Our target is a nucleotidyltransferase family protein from Gammaproteobacteria: MQPTDIRQIATELVQVLGPTDWAIGGSFLLQCYGIEPQARDLDLVCTLERFEQFKTLLSQYAHLVPVSLHPIYRSKGFARFNKNGLVIELMAGIQVLKDDGLQQFLFQPEKTSWQQGLPLMQLADWLVLYQLFERPKRVAQLQQYFNDTTHTIKTNR

We start from this 65-residue minibinder: GKSKEYWDEHYEEIREMFEMIRALGDKEILRMFIRALHRAENVEEVREAYRELKALYERKKAARQ

Backbone model:
Amino acid sequence: MQPTDIRQIATELVQVLGPTDWAIGGSFLLQCYGIEPQARDLDLVCTLERFEQFKTLLSQYAHLVPVSLHPIYRSKGFARFNKNGLVIELMAGIQVLKDDGLQQFLFQPEKTSWQQGLPLMQLADWLVLYQLFERPKRVAQLQQYFNDTTHTIKTNR
Amino acid sequence: GKSKEYWDEHYEEIREMFEMIRALGDKEILRMFIRALHRAENVEEVREAYRELKALYERKKAARQ
């Protein structure tokens, strides 16, 4: 999937879904901050109360891909779509089964950061989410970014 | 989606292994398999954990005789 296709698709999603109750995360979020050179999919998070509405709107825009219940990823709402070869995933009520029980992440749409016309989640929230999903390479990538940004701020005038 | 790449490639097999482990009804074995699923870096590690935990279950079952 080409990077220009992802940004164009994300821009179109703002028209499809409207401006509230959802935001972009995952590797495309990291790309927007210059952390990831090339995202290969698009991750969307929304409020649980709007999940079914957004799923319906996305089904009119992209091809709904059948999914089975995942044994570990137990989000209350999950849907996968394909648009021109790009995988788009929509999540709400994010939950992950850990060895000591079900662990949750609360999406707070009021924290959305609008950049270049796109509603982005906070990087700090995706550090939490990558820890929840147990993605150590992504965790390290974000920790390095935060460390570098903190040192840059401290050394700038 | 940010699942591990091998999970996407072997999703149906991993799901079936999980359901088989859950059906054993042994909470300790299920906990161990969940931990193994999070730690595994490829499907073969999941398969090995599955085989080991099924064998452990049979030993525990036999010990209850």

Every structure and binding outcome here is a prediction drawn from a modeled interface, with nothing measured.

Our first swap is H38D, in the binder's second helix. The histidine rests against the target's I72, K98 and E134 and hydrogen-bonds to the backbone of its L97. The predicted affinity flag points sharply down. The variant has no reliable placement on the target, perhaps because aspartate brings a negative charge close to E134. The starting design remains our best so far, which I'll call the incumbent.

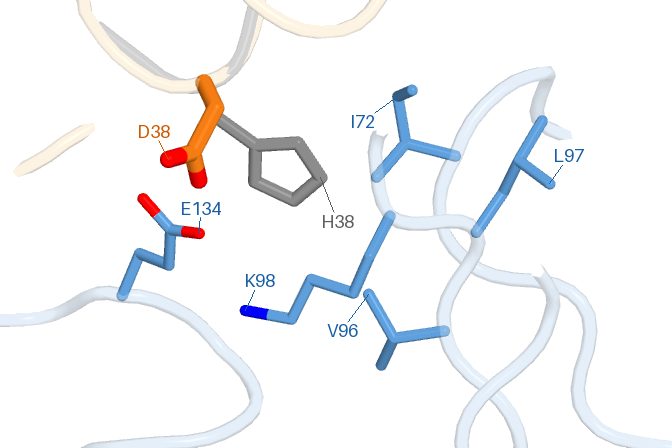
H38D laid onto the earlier design's pose, with the old side chain in gray, the new one in orange and target residues I72, L97, K98 and E134 in blue. These views use one predicted model apiece and draw its polar contacts as dashes; the text counts only contacts that most of the models share.

On the same helix, consider R31Y. The arginine touches the target's loop residue D99 and hydrogen-bonds to its backbone. When introduced into this binder, R31Y is predicted to impair binding severely. No convincing complex emerges. A flexible, positive side chain plausibly suits that acidic spot better than a stiff, neutral ring, and the arginine stays.

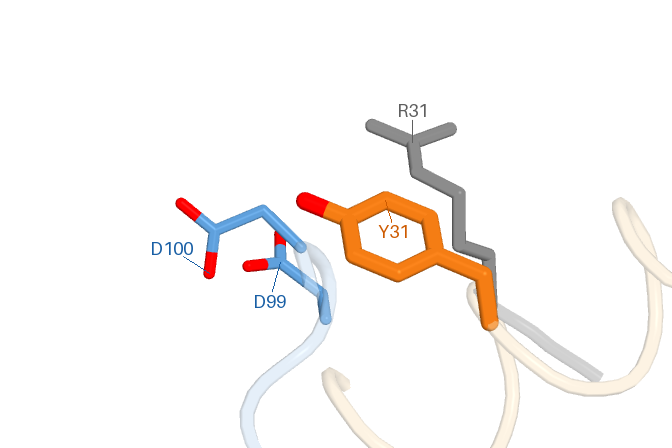
R31Y laid onto the earlier design's pose, beside target residues D99 and D100.

Now move to the binder's N-terminal loop for K2W. The lysine's only partner is the target's R135. This variant's affinity is estimated to be higher than the incumbent's. The tryptophan nestles among the target's D43, F78, E89, M91, W126 and F133, hydrogen-bonding to D43 and E89. Its backbone also bonds to target E89 and R135, and the backbone of binder G1 to R135. The likely explanation is that indole fills a pocket that is partly greasy and partly polar, offering both a broad ring and a hydrogen-bond donor. We carry K2W forward.

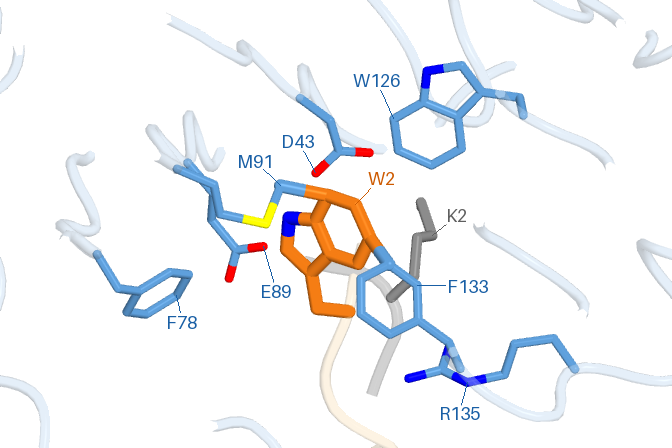
K2W among target residues D43, F78, E89, M91, W126 and F133.

F18Y adds a hydroxyl to a ring in the binder's first helix, where phenylalanine lies against the target's P71 and L97. Here the predicted affinity flag reads down. Tyrosine keeps those contacts and even adds a hydrogen bond to target R74, so the contacts alone don't explain the loss. Possibly the new bond fails to repay the cost of pulling water away from the hydroxyl. We keep phenylalanine.

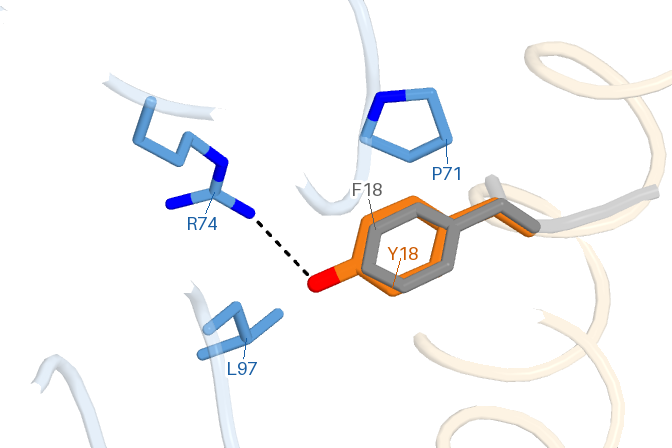
F18Y with target residues P71, R74 and L97.

Earlier in that helix, W7H replaces a tryptophan that leans on the target's H70 and P71. Introduced into the incumbent, it is expected to have little effect on binding. Histidine gives up P71 but touches and hydrogen-bonds to H70, while binder Y11 picks up target L69, bonding to its backbone. Polar gains may offset the lost ring surface. The incumbent stands.

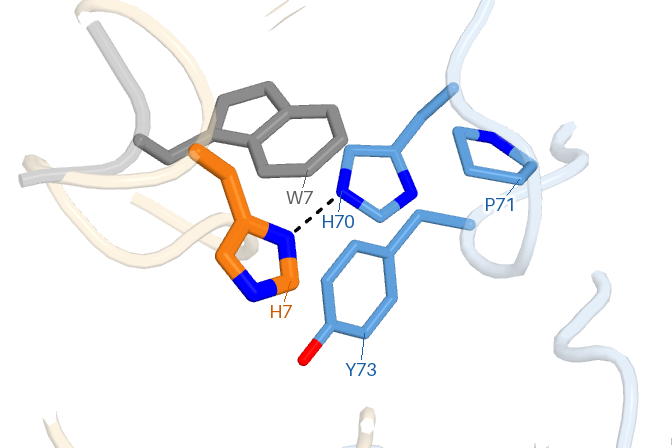
W7H near target residues H70, P71 and Y73.

Back in the second helix, R31E reverses the charge of the arginine that sits against target D99. We estimate this variant's affinity to be far below the incumbent's. It finds no dependable binding position, and repulsion from D99 is a reasonable guess. But neutral tyrosine also fares badly here, so losing the arginine itself probably matters too.

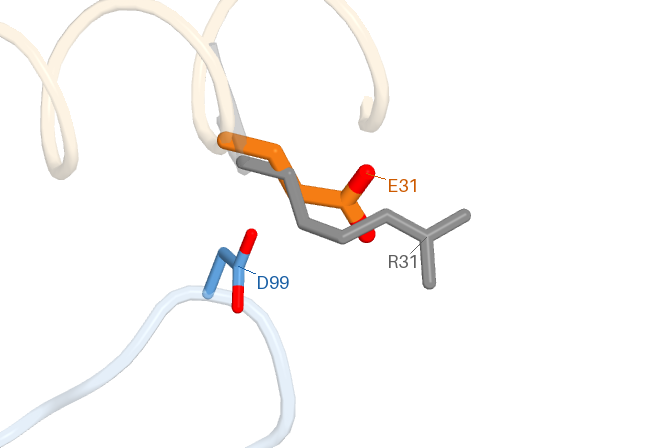
R31E beside target residue D99.

With F18S, a small polar side chain takes the place of the ring that covers target P71 and L97. The flag for predicted affinity swings a long way down. We get no trustworthy arrangement of the two proteins, presumably because serine can't cover that nonpolar patch.

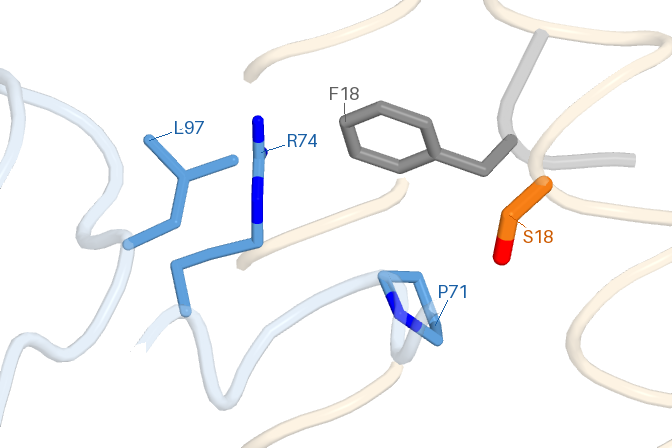
F18S with target residues P71, R74 and L97.

Next is Y11T, in the first helix, where the tyrosine touches the target's S68. In this binder, the swap is predicted to leave binding about where it was. Threonine still reaches S68, and binder R15 now meets target L69, although the backbone hydrogen bonds from binder G1 and W2 drop away. The ring at position 11 seems dispensable, but with no clear gain we keep the incumbent.

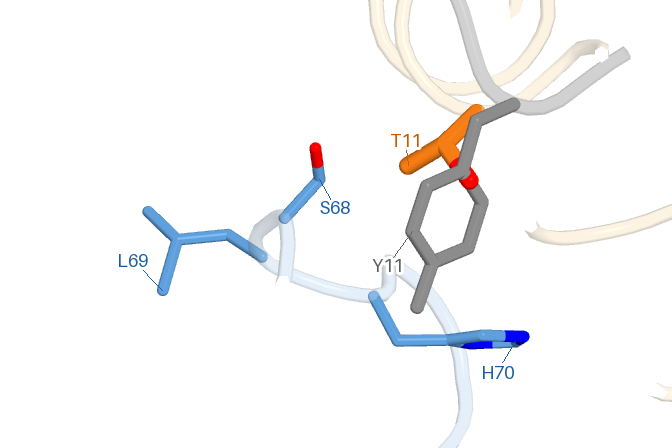
Y11T alongside target residues S68, L69 and H70.

H38Y puts a larger ring where the incumbent's histidine touches target I72 and E134 and bonds to the backbone of L97. The variant's estimated affinity is much lower than the incumbent's. Its placement is too uncertain to read contacts from. Tyrosine may simply be too long to make that backbone bond without displacing the helix.

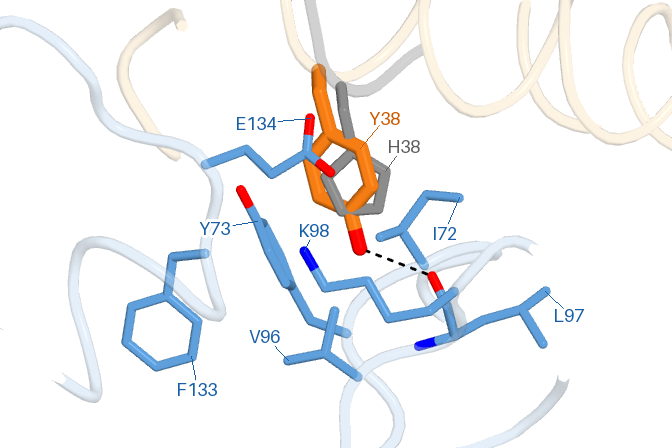
H38Y amid target residues I72, L97, K98, F133 and E134.

One helical turn away, I34L moves a branch in the side chain that fits against the target's I72, L97 and K98. The computed affinity flag is down, by a wide margin. There is no well-defined complex to show us why. Since the two residues match in size and are similarly greasy, I'd infer that this spot depends on isoleucine's particular shape.

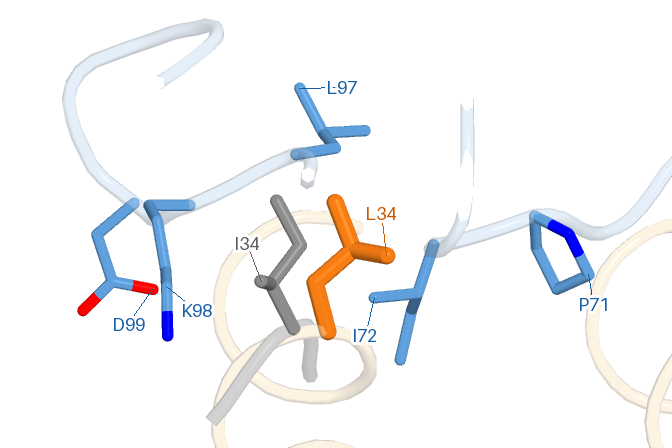
I34L with target residues I72, L97, K98 and D99.

What about F18K, which offers target P71 and L97 a long, charged chain in place of the phenyl ring? Put into this binder, it is predicted to weaken binding drastically. The variant doesn't settle into a credible position. Lysine lacks the flat nonpolar face, and its charge may also sit poorly near the target's R74.

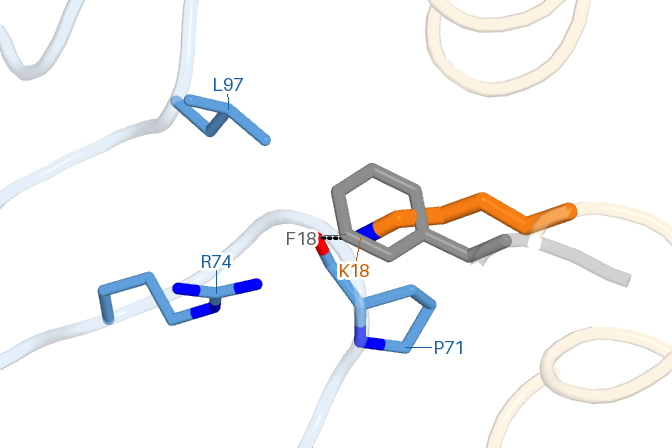
F18K with target residues P71, R74 and L97.

We return to the N-terminal loop for S3Y. The serine only grazes the target's R80 and R135. This variant's affinity is estimated to exceed the incumbent's. Tyrosine lies against target H70, Y73 and F78, and the binder's W2 gains contact with target V45. It looks as though the ring joins an aromatic cluster that serine was too short to reach. S3Y joins K2W in the incumbent.

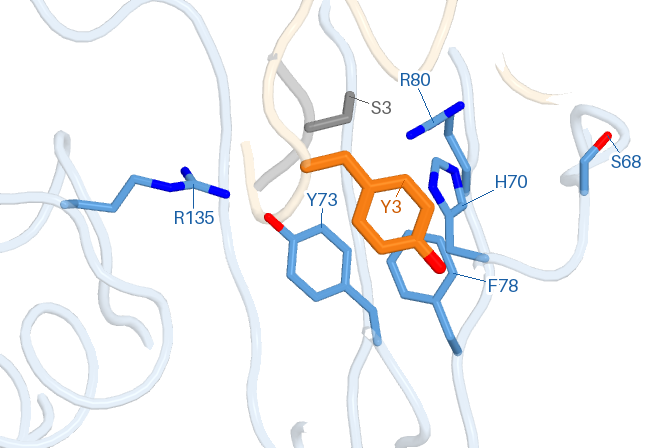
S3Y among target residues H70, Y73, F78, R80 and R135.

R39K exchanges one positive residue for another in the second helix, where the arginine has no lasting contact with the target. The predicted affinity flag stays flat. Lysine finds no steady partner either, which suggests that this position lies outside the interface. We leave the swap behind.

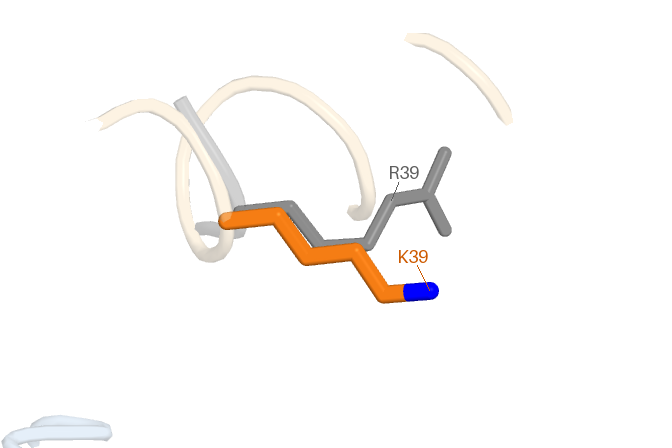
R39K, with no target residue close enough to be drawn.

Next door, H38N puts an amide in place of the ring that meets target I72 and E134 and bonds to the L97 backbone. When introduced here, it is predicted to make little difference to binding. Asparagine loses I72 but keeps E134 and the backbone bond. Elsewhere, binder K4 reaches target R135 and binder Y11 bonds to the backbone of target L69, while binder W2 loses its backbone bond to R135. Set beside aspartate and tyrosine, this suggests that position 38 needs a compact hydrogen-bond donor. The incumbent keeps its histidine.

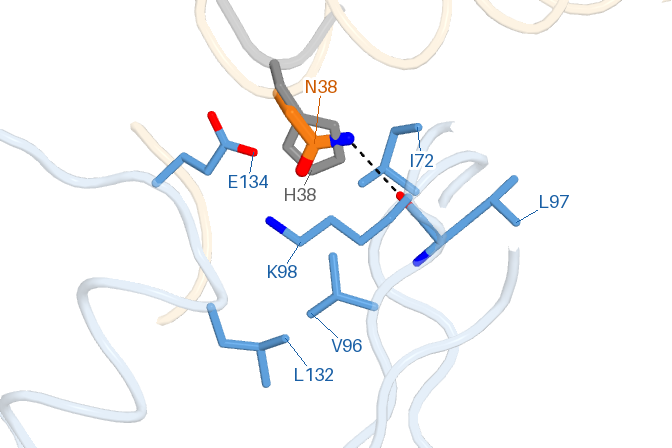
H38N with target residues I72, L97, K98 and E134.

F18E brings an acid to the first-helix position whose ring rests on target P71 and L97. Its affinity is estimated to fall far short of the incumbent's, and no reliable bound structure appears. You might expect some help from the target's nearby R74, but a charge apparently can't stand in for the nonpolar ring.

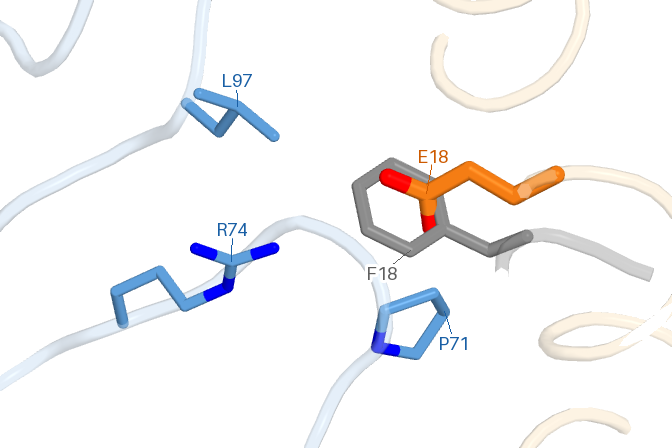
F18E with target residues P71, R74 and L97.

Y3N changes the loop tyrosine that contacts the target's H70, Y73 and F78. The modeled affinity flag drops steeply. Of those partners, asparagine holds on to Y73 alone. Both small polar residues we've seen here trail tyrosine, which supports the idea that a broad ring is needed to span the cluster. Tyrosine stays.

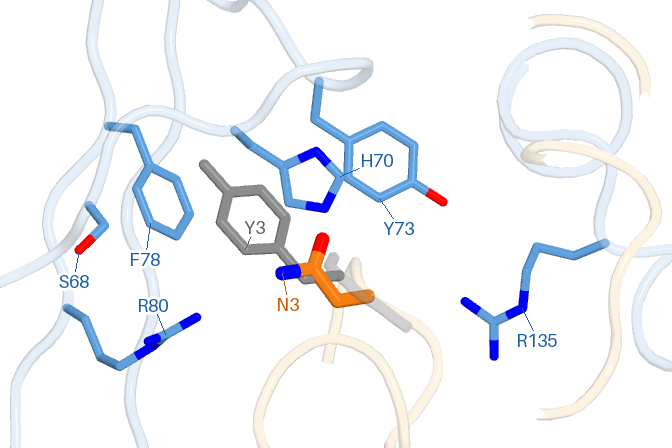
Y3N near target residues H70, Y73 and F78.

In the first helix, W7E puts an acid in place of the tryptophan, which now touches target H70, P71 and I72. Introduced into this binder, the swap is predicted to improve binding. Glutamate contacts the target's H70 and Y73 and hydrogen-bonds to both. Around it, binder Y3 bonds to the backbone of target S68, and binder K4 and I14 meet target R135 and P71, respectively. A carboxylate may suit the polar edges of those target rings better than tryptophan or histidine does, although we saw histidine before Y3 was in place. We carry W7E forward.

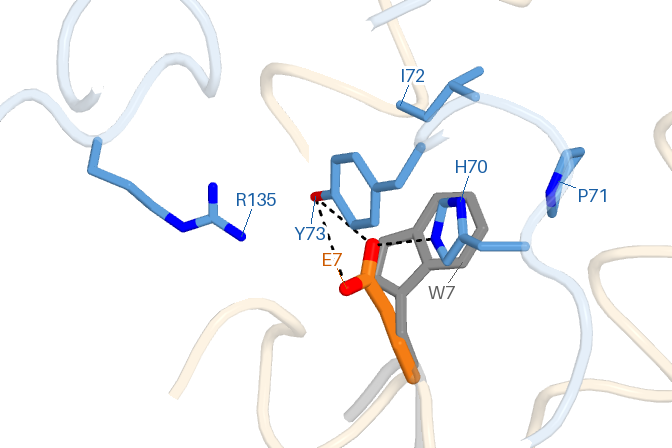
W7E with target residues H70, P71, I72 and Y73.

On this incumbent we look at R39K again, with the arginine still lacking a steady partner on the target. The variant's affinity is estimated to be close to the incumbent's. Lysine remains unengaged, and a new contact between binder Y11 and target H70 brings no evident benefit. The swap isn't kept.

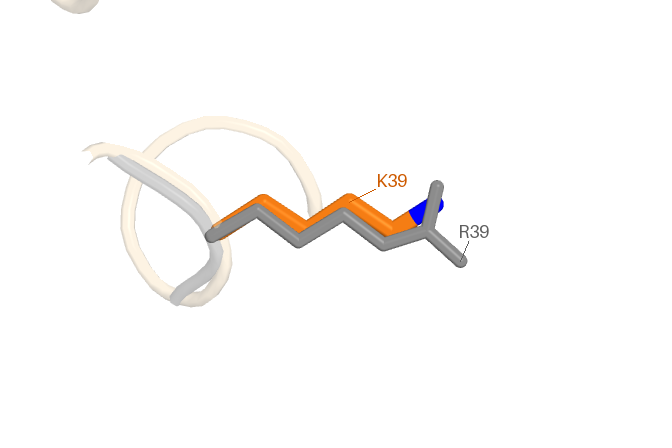
R39K in the binder carrying E7, with no target residue near enough to be drawn.

So our best design combines K2W, S3Y and W7E. Its interface is modeled with confidence, and it is predicted to bind far better than the starting design.

Here is its sequence: GWYKEYEDEHYEEIREMFEMIRALGDKEILRMFIRALHRAENVEEVREAYRELKALYERKKAARQ

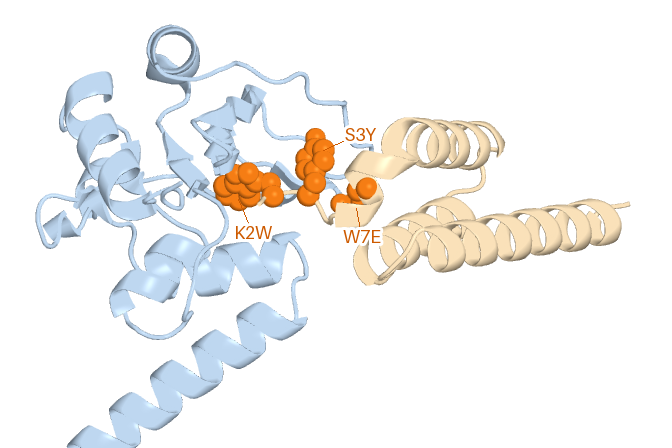
The whole final complex, with the target in pale blue, the binder in pale orange and the side chains changed by K2W, S3Y and W7E as orange spheres.

What, then, does this target want from a binder? Near the N-terminus, the predictions favor tryptophan at position 2, in the pocket that includes target F78, M91, W126 and F133. They favor tyrosine at 3, across target H70, Y73 and F78, and glutamate at 7, hydrogen-bonding to H70 and Y73.

Further along, they favor keeping phenylalanine at 18 against target P71 and L97, arginine at 31 beside target D99, and isoleucine at 34 against target L97 and K98. Position 38 does best with a compact donor, histidine or asparagine, for the target's L97 backbone. There is some freedom at binder positions 11 and 39, which tolerate threonine and lysine, respectively.

And the predictions argue against acids or tyrosine at 31 and 38, small polar residues at 3, and small or charged ones at 18. Be wary even of conservative swaps at the nonpolar contacts: an added hydroxyl at 18 costs predicted affinity, and a shifted methyl at 34 costs a great deal.